Designing a minibinder for a PSP1 C-terminal domain protein

The target is a PSP1 C-terminal domain-containing protein from Planctomycetaceae, possibly a single domain of it. Its site spans several strands, neighbouring loops and part of a helix.

Target sequence: MIDEVREPVLSQEYLVRFGRQSETVRCFGTEDAIPQRGDQVIVQTDRGERLATIMQKLPQPIFEESEANPQAILIRTASAEDMQREQELRQKADQEFGIWQERIDEWQVAVELVDLEWTHDGVRLLLYVLNDRGPECTKLALMTAAKGLGVVEVVPLSSNGIAAEKKSGGGCGSGGCGH

Starting binder, 94 residues: SEAEAKLLAAKESLILVYKIIMKLLKILRKEDPYRRMGKMIQGFMDLIEAEVKKALASDDRKHVLEAIEYVKRMYREARDEKGKFDAAMAAANQ

Computed backbone of the complex, before any changes:
């Protein structure tokens, strides 16, 4: 009888960090790229593509059947074009900050906008808000959908940090919009 | 008066933003395996405390509202600097 040591899995796992809130998650490797600690990579997450940094290589899972699968999948090492695109998206988000503050005020939504960022694929906009109450985050998400402002996800920040509860992939506004 | 009520409301908002932002910065400061981000994060926290103290003593509602934006901006800058530092340290340690 062959003991199934988890060694047959060829994929390396990594700890990666991405985004303006420095989210840190486990990431499945790929056979096509073997990045080193400190490399910039593109990963797929439940919110879309993200530009991430490899923080460390993780030991192979051995006999623990982890029900907490890695939340990210390595796509590729970041190219010079990827780095430029991320910089442009960050600048775009910074330019949009005031516009979003005005919208939130006009819609009379009682949240405090702290920051925003685009996912690397340019598809999803993350709004980071200080959230006193869940209903206000829901109201913001509904207003953005009603105005047809694209795929916008409201991400509440609390004294416990971002997405401390990963139940729904980022809280309000994650209403299953496809890619 | 109405002006005094608006000033008080703005100060209450500043206090709320300050409390939450400072807790987030304390979390960032605790996540300091290289013991170098602690001083940098503390520097941002010191800047925030100084500005909030001035704004809470002010009779100028505009100053208070600007302090709210200042606190949020300092948080964003601290976060960005921590991200850059963590990436650089990861690269240096191979």
């Amino acid at each position: 009888m062959i003991d199934e040591v988890r060694e047959p899995v060829l994929s390396q796992e990594y700890l990666v960090r991405f985004g303006r809130q420095s989210e840190t998650v486990r990431c499945f490797g790929t056979e096509d790229a073997i990045p080193q600690r400190g490399d910039q990579v593109i990963v797929q997450t439940d919110r879309g593509e993200r530009l991430a940094t490899i923080m460390q290589k993780l030991p192979q899972p051995i006999f623990e059947e982890s029900e907490a699968n890695p939340q990210a999948i390595l796509i590729r090492t970041a190219s010079a074009e990827d780095m430029q695109r991320e910089q442009e998206l960050r600048q775009k988000a910074d330019q949009e900050f005031g516009i979003w503050q005005e919208r939130i005020d006009e819609w009379q939504v009682a949240v405090e906008l702290v920051d925003l960022e685009w996912t690397h694929d340019g598809v999803r906009l993350l709004l980071y808000v200080l959230n006193d109450r869940g209903p206000e985050c829901t109201k913001l998400a509904l207003m953005t959908a009603a105005k047809g402002l694209g795929v916008v996800e409201v991400v509440p920040l609390s004294s416990n940090g971002i997405a401390a509860e990963k139940k729904s992939g980022g809280g309000c506004g994650s209403g299953g919009c496809g890619h | 008066s109405e002006a005094e009520a608006k000033l008080l409301a703005a100060k209450e908002s500043l206090i709320l933003v300050y409390k939450i932002i400072m807790k987030l910065l304390k979390i960032l400061r605790k996540e300091d395996p290289y013991r170098r981000m602690g001083k940098m994060i503390q520097g941002f926290m010191d800047l925030i405390e100084a500005e909030v103290k001035k704004a809470l003593a002010s009779d100028d509602r505009k100053h208070v509202l600007e302090a709210i934006e200042y606190v949020k901006r300092m948080y964003r800058e601290a976060r960005d600097e921590k991200g850059k530092f963590d990436a650089a340290m990861a690269a240096a340690n191979q």

All structures and binding outcomes here are computer predictions, with nothing measured. Each design is compared with the parent sequence, the best one up to that point. Edited positions always belong to the binder.

1. How does E31D look for binding? Poor; predicted binding deteriorates. This loop glutamate has no steady partner, whereas the shorter aspartate forms a salt bridge with target R17. However, the binder shifts, and its R79 gives up contacts with target R20 and Q21 while pairing with target D94. The rearrangement may cost more than the new bridges supply.

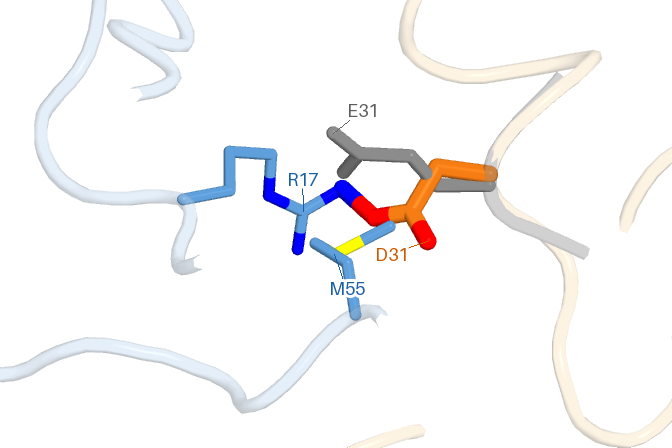
E31D near target R17 and M55, with the old binder overlaid on the new pose, the old side chain gray, the new one orange and target residues blue. In every panel, a dashed line is a polar contact in that particular model; the discussion ignores those that don't recur across predictions.

2. How does E69D/D86Y alter the way the binder recognises the target? Modelled recognition worsens. In the parent sequence, these helix 3 residues make a hydrogen bond to target Q101 and a salt bridge to target R17, respectively. Shortening the first and removing the second's charge could break both, but the variant cannot be placed reliably.

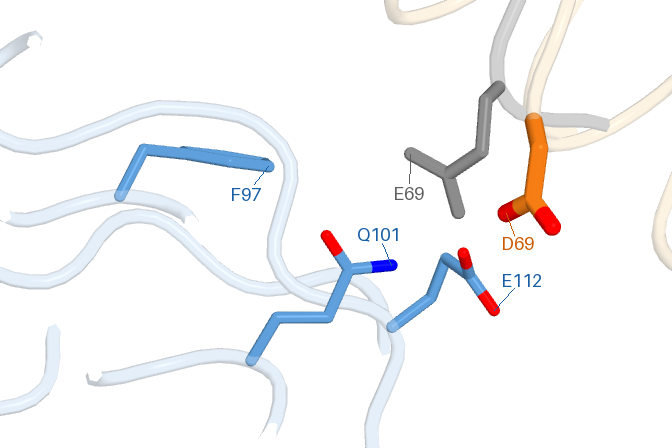
E69D with target F97, Q101 and E112.

3. Does L24K/I27R/E77R strengthen binding? No, predicted binding gets much weaker, and no dependable pose emerges. Beforehand, binder L24 rests against target S159, I27 grazes the same loop, and E77 has no steady partner. Putting charges in place of two hydrophobic helix 1 residues is a plausible cause, though no edit is isolated.

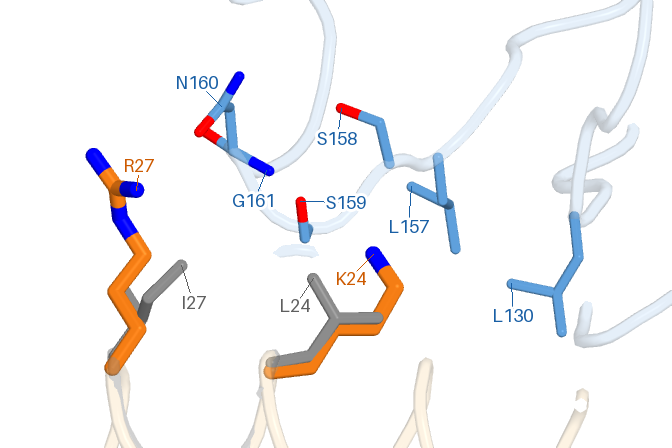
L24K/I27R overlaid on the parent pose, near target L130 and L157 to G161.

4. If I introduce L16V/K72R/Q94M, does binding go down? Yes, computed binding drops sharply, leaving the pose uncertain. Binder K72 has the most to lose: it pairs with target E112, hydrogen-bonds to the target's L113 backbone and lies against V114. Arginine's broader tip may not fit there. The other edits could also matter, since binder L16 contacts target D132 and binder Q94 brushes target Q36 and R37.

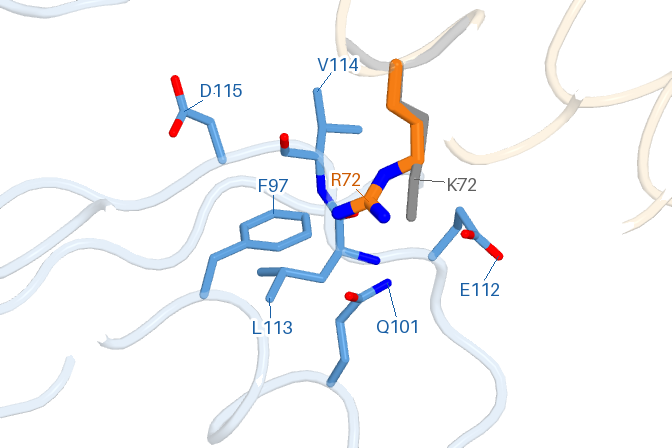
K72R overlaid on the parent pose, beside target E112, L113 and V114.

5. Does the K82Y variant retain less affinity than the parent sequence? No, it is predicted to hold far more. The helix 3 lysine sits near target R17, another positive charge, while neutral tyrosine only skims target R17 and S22. Relief from repulsion is a likely explanation. Binder R76 also gains packing against target V114, and binder R79 a hydrogen bond to target S22. K82Y is carried forward.

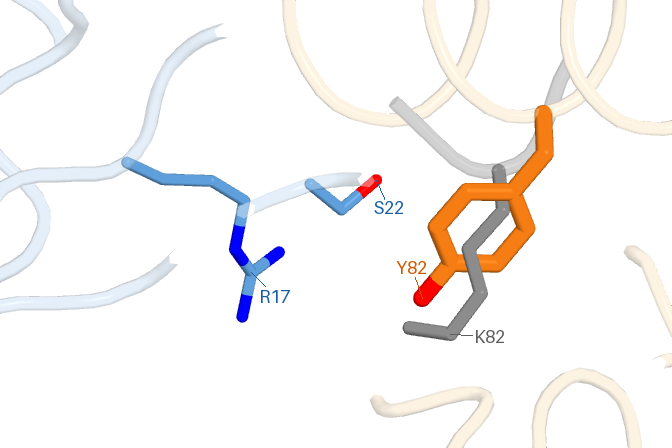
K82Y with target R17 and S22.

6. Gain, loss or no change from R79L/Y82K? A predicted gain. Position 79 trades contacts with target Q21 and S22 for leucine packing against target R20. The returning lysine now hydrogen-bonds to the target's G19 backbone. Binder D80 gains a salt bridge to target R20, and binder D32 and Y34 engage target R17. Removing the charge at 79 may make this arginine-rich patch more approachable. Both edits enter the parent sequence.

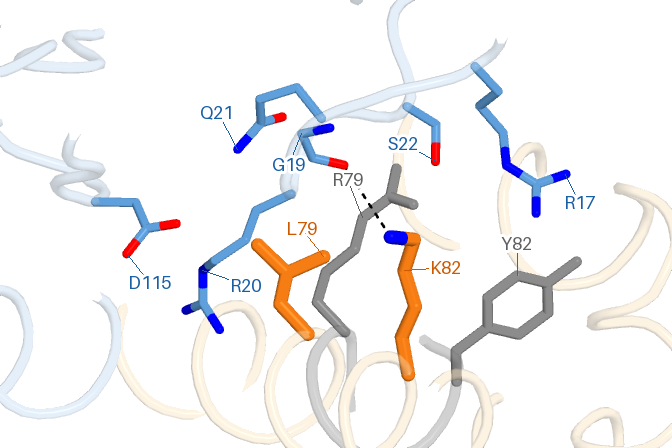
R79L/Y82K with target R17, G19, R20, Q21 and S22.

7. How does K23A/I27R/L79R look for binding? Very poor; modelled binding deteriorates greatly. The binder docks differently: position 23 moves from target S159 to L130, the previously unengaged position 27 meets target E112, and position 79 leaves target R20. With the whole pose changed, no single edit can be blamed.

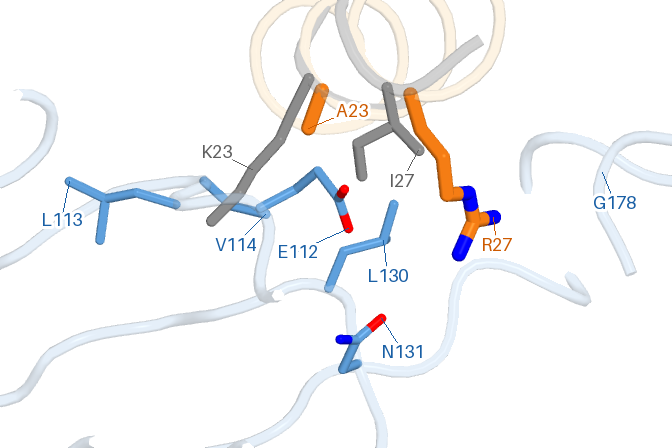
K23A/I27R near target E112 and L130, with the old binder overlaid on the new pose.

8. How does Y34R/D80H alter recognition of the target? Recognition is predicted to worsen. Binder Y34, in helix 2, hydrogen-bonds to target R17 and lies against it, while binder D80 pairs with target R20. Neither replacement keeps a steady contact, and the binder shifts. Adding positive charge and removing negative charge probably suits these arginines poorly.

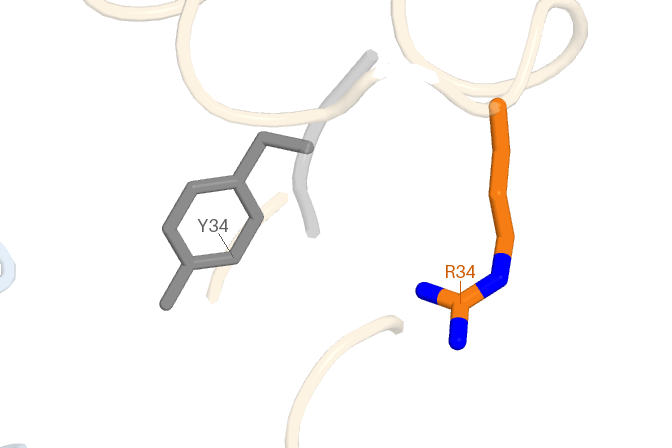
Y34R, with the old binder overlaid on the new pose and no target residue near enough to draw.

9. Does R76M strengthen binding? No, computed binding gets far weaker, with no trustworthy pose. Binder R76 reaches from helix 3 across target F97, V114 and D115 and hydrogen-bonds to the V114 backbone. Methionine is long but lacks both the charge and the hydrogen-bond donors, suggesting that packing alone is insufficient.

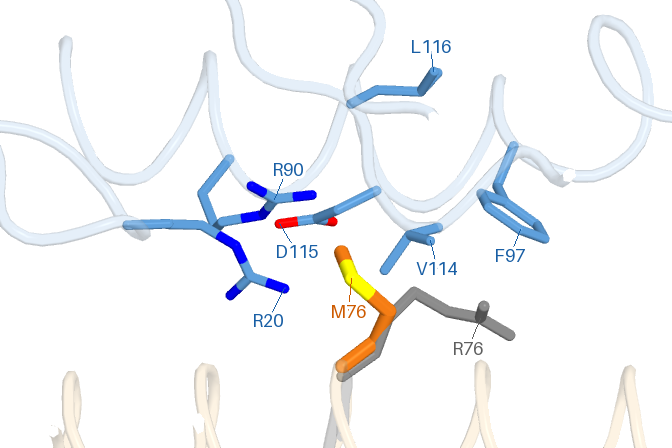
R76M overlaid on the parent pose, among target F97, V114 and D115.

10. So if I introduce K23S/R76K/D80W, does binding go down? Yes, it is expected to drop. Serine still contacts target S159. Lysine keeps the bond to the target's V114 backbone but loses target F97, and tryptophan forfeits the salt bridge to target R20, merely grazing target R90. Either loss could contribute, as could the accompanying shift in pose.

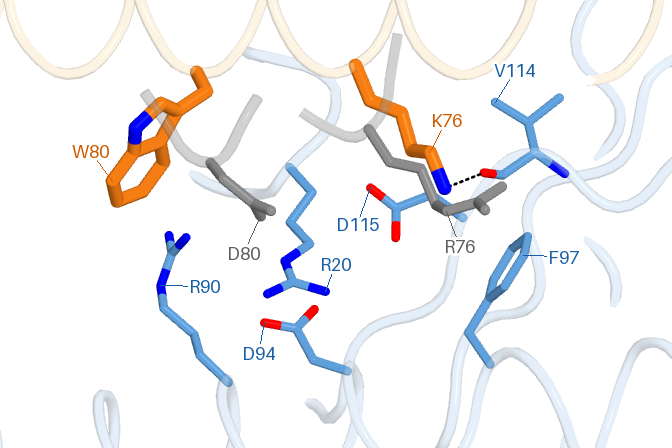
R76K/D80W with target R20, R90, F97 and V114.

11. Does the Y34W/D80Y variant retain less affinity than the parent sequence? Yes, its predicted affinity is lower. Neither new ring finds a lasting partner, so position 34 loses target R17 and position 80 loses target R20. Binder K82 also ends up near target R17 again. Aromatic bulk seems a poor substitute for these polar interactions.

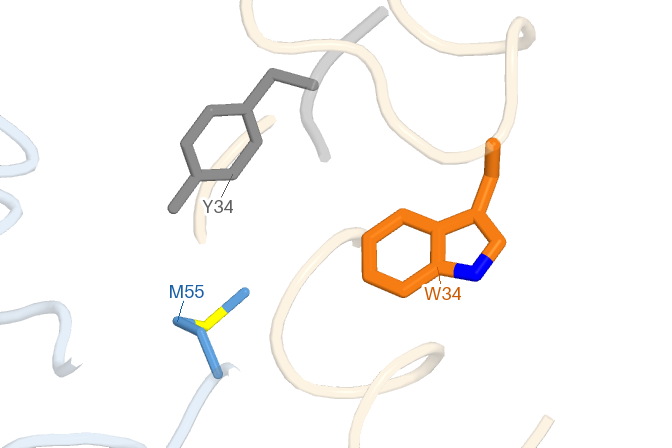
Y34W near target M55, with the old binder overlaid on the new pose.

12. Gain, loss or no change from K23G? A large predicted loss. Lysine leans on target S159, whereas glycine only brushes target E112 and L130 in a different pose. In this sequence, the lysine may help to position helix 1.

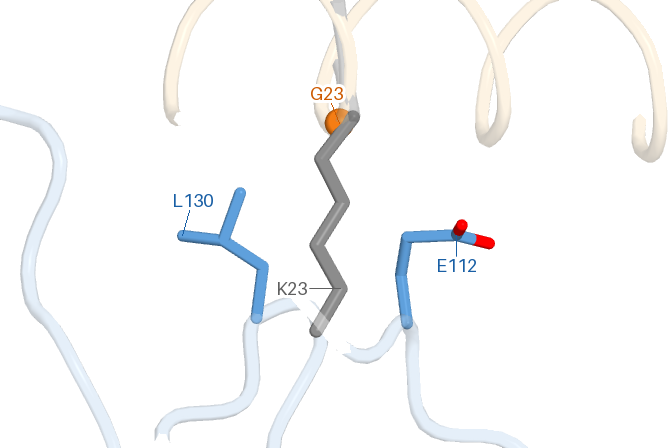
K23G near target E112 and L130, with the old binder overlaid on the new pose.

13. How does Y75N/R76W look for binding? Very poor; computed binding falls steeply, and the placement is unreliable. Binder Y75 normally hydrogen-bonds to target Q21 and covers target V114, which asparagine may be too short to do. Rigid tryptophan is also unlikely to reproduce the backbone bond and packing of binder R76.

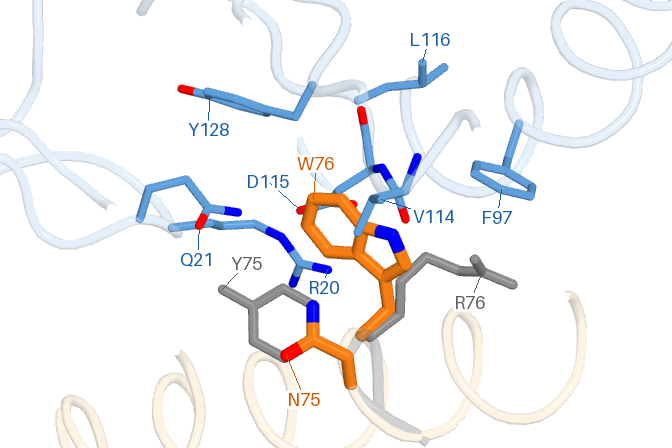
Y75N/R76W overlaid on the parent pose, near target Q21, F97 and V114.

14. How does K19E/I20T/K23G alter the way the binder recognises the target? Modelled recognition improves. Position 19, previously unengaged, now grazes target S159, while position 23 keeps only a faint contact with it. Threonine meets target L130 and S158 as isoleucine did, and binder L24 gains target G161. These small changes do not clearly explain the result, but the effect of glycine at 23 evidently depends on its neighbours. All three edits are carried forward.

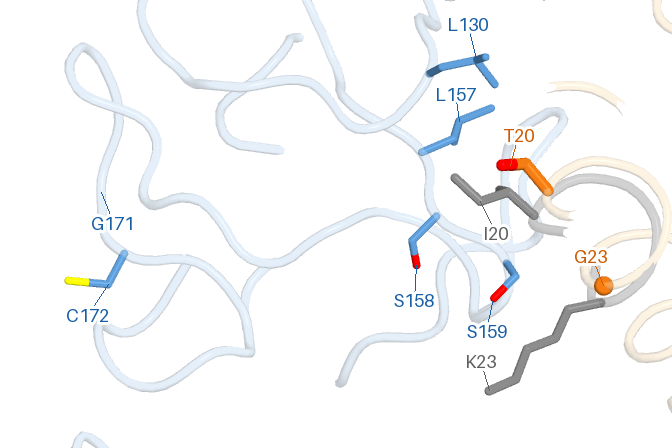
I20T/K23G with target L130, S158 and S159.

15. Does D86N strengthen binding? No, predicted binding stays about the same. Both side chains scarcely reach target Q40, so the charge seems dispensable in this pose. Binder K82 gains hydrogen bonds to target R20 and S22 without evident benefit, and the parent sequence keeps D86.

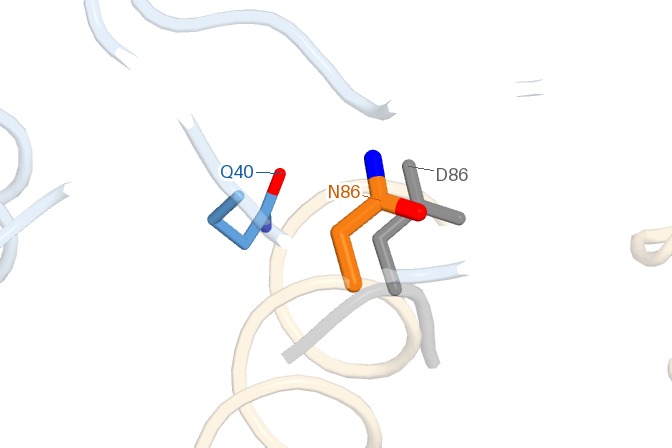
D86N with target Q40.

16. If I introduce E19R/T20I/L79R, does binding go down? Yes, modelled binding drops heavily. Positions 19 and 20 keep their contacts. Binder R79 gains a salt bridge to target D115 but brings its charge beside target R20, whose bridge to binder D80 disappears. Repulsion may contribute. So may leaving binder G23 with isoleucine at 20 and a positive residue at 19, as in design 12.

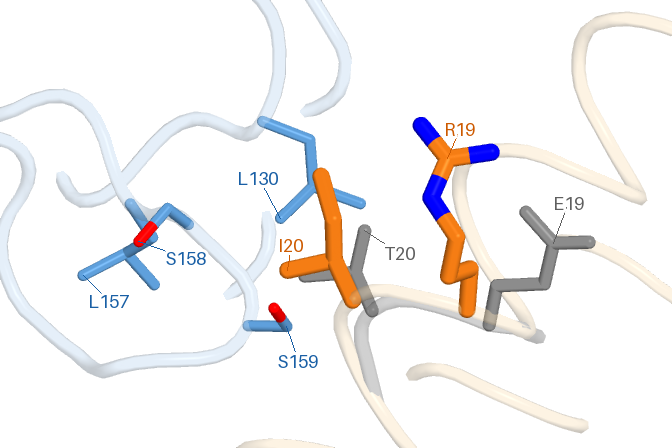
E19R/T20I with target L130, S158 and S159.

17. Does the R76E variant retain less affinity than the parent sequence? Yes, it is predicted to retain far less, and no pose is convincing. Glutamate cannot donate arginine's hydrogen bond to the target's V114 backbone, and its negative charge would probably repel target D115.

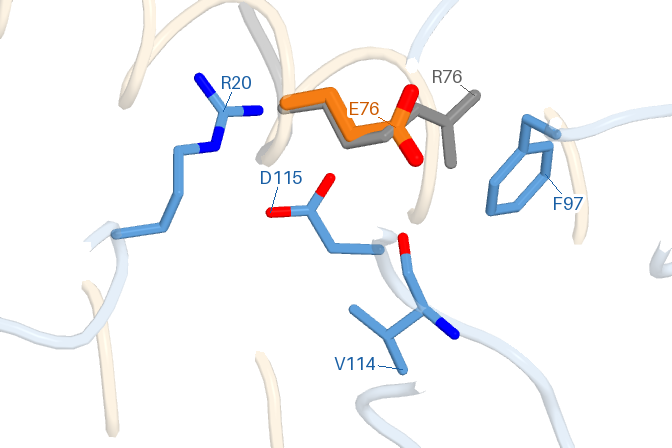
R76E overlaid on the parent pose, near target F97, V114 and D115.

Design 14 is the best overall. It differs from the start by K19E/I20T/K23G/R79L and is predicted to bind far better, with a confidently modelled interface.

Final sequence: SEAEAKLLAAKESLILVYETIMGLLKILRKEDPYRRMGKMIQGFMDLIEAEVKKALASDDRKHVLEAIEYVKRMYREALDEKGKFDAAMAAANQ

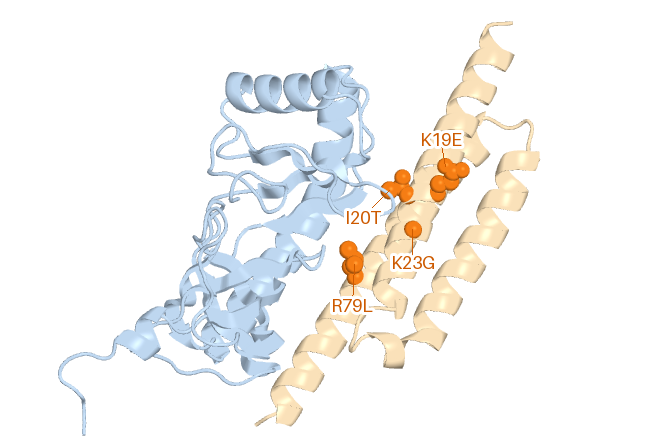
The final complex, with the target pale blue, the binder pale orange and side chains that differ from the start as orange spheres.

The predictions favor an interface built around binder helix 3. Its K72, Y75 and R76 combine packing with polar bonds along target E112 to D115 and at Q21, while binder E69 hydrogen-bonds to target Q101. Arginine at 76 has the clearest support, since methionine and glutamate each fare much worse alone. The evidence for lysine at 72 and tyrosine at 75 comes from combined edits.

Opposite target R17 and R20, the predictions favor leucine at 79, an acid at 80 and keeping tyrosine at 34, again judging from combined edits. In the final model, the binder's E31 side chain and D32 backbone hold target R17. Positive charge close to either arginine is best avoided.

On helix 1, they favor uncharged V17, T20, L24 and I27 against target L130 and the stretch from L157 to G161, and disfavor designs with positive residues at 24 or 27. Glycine at 23 is favored only in the company of K19E/I20T, so those edits are best kept together.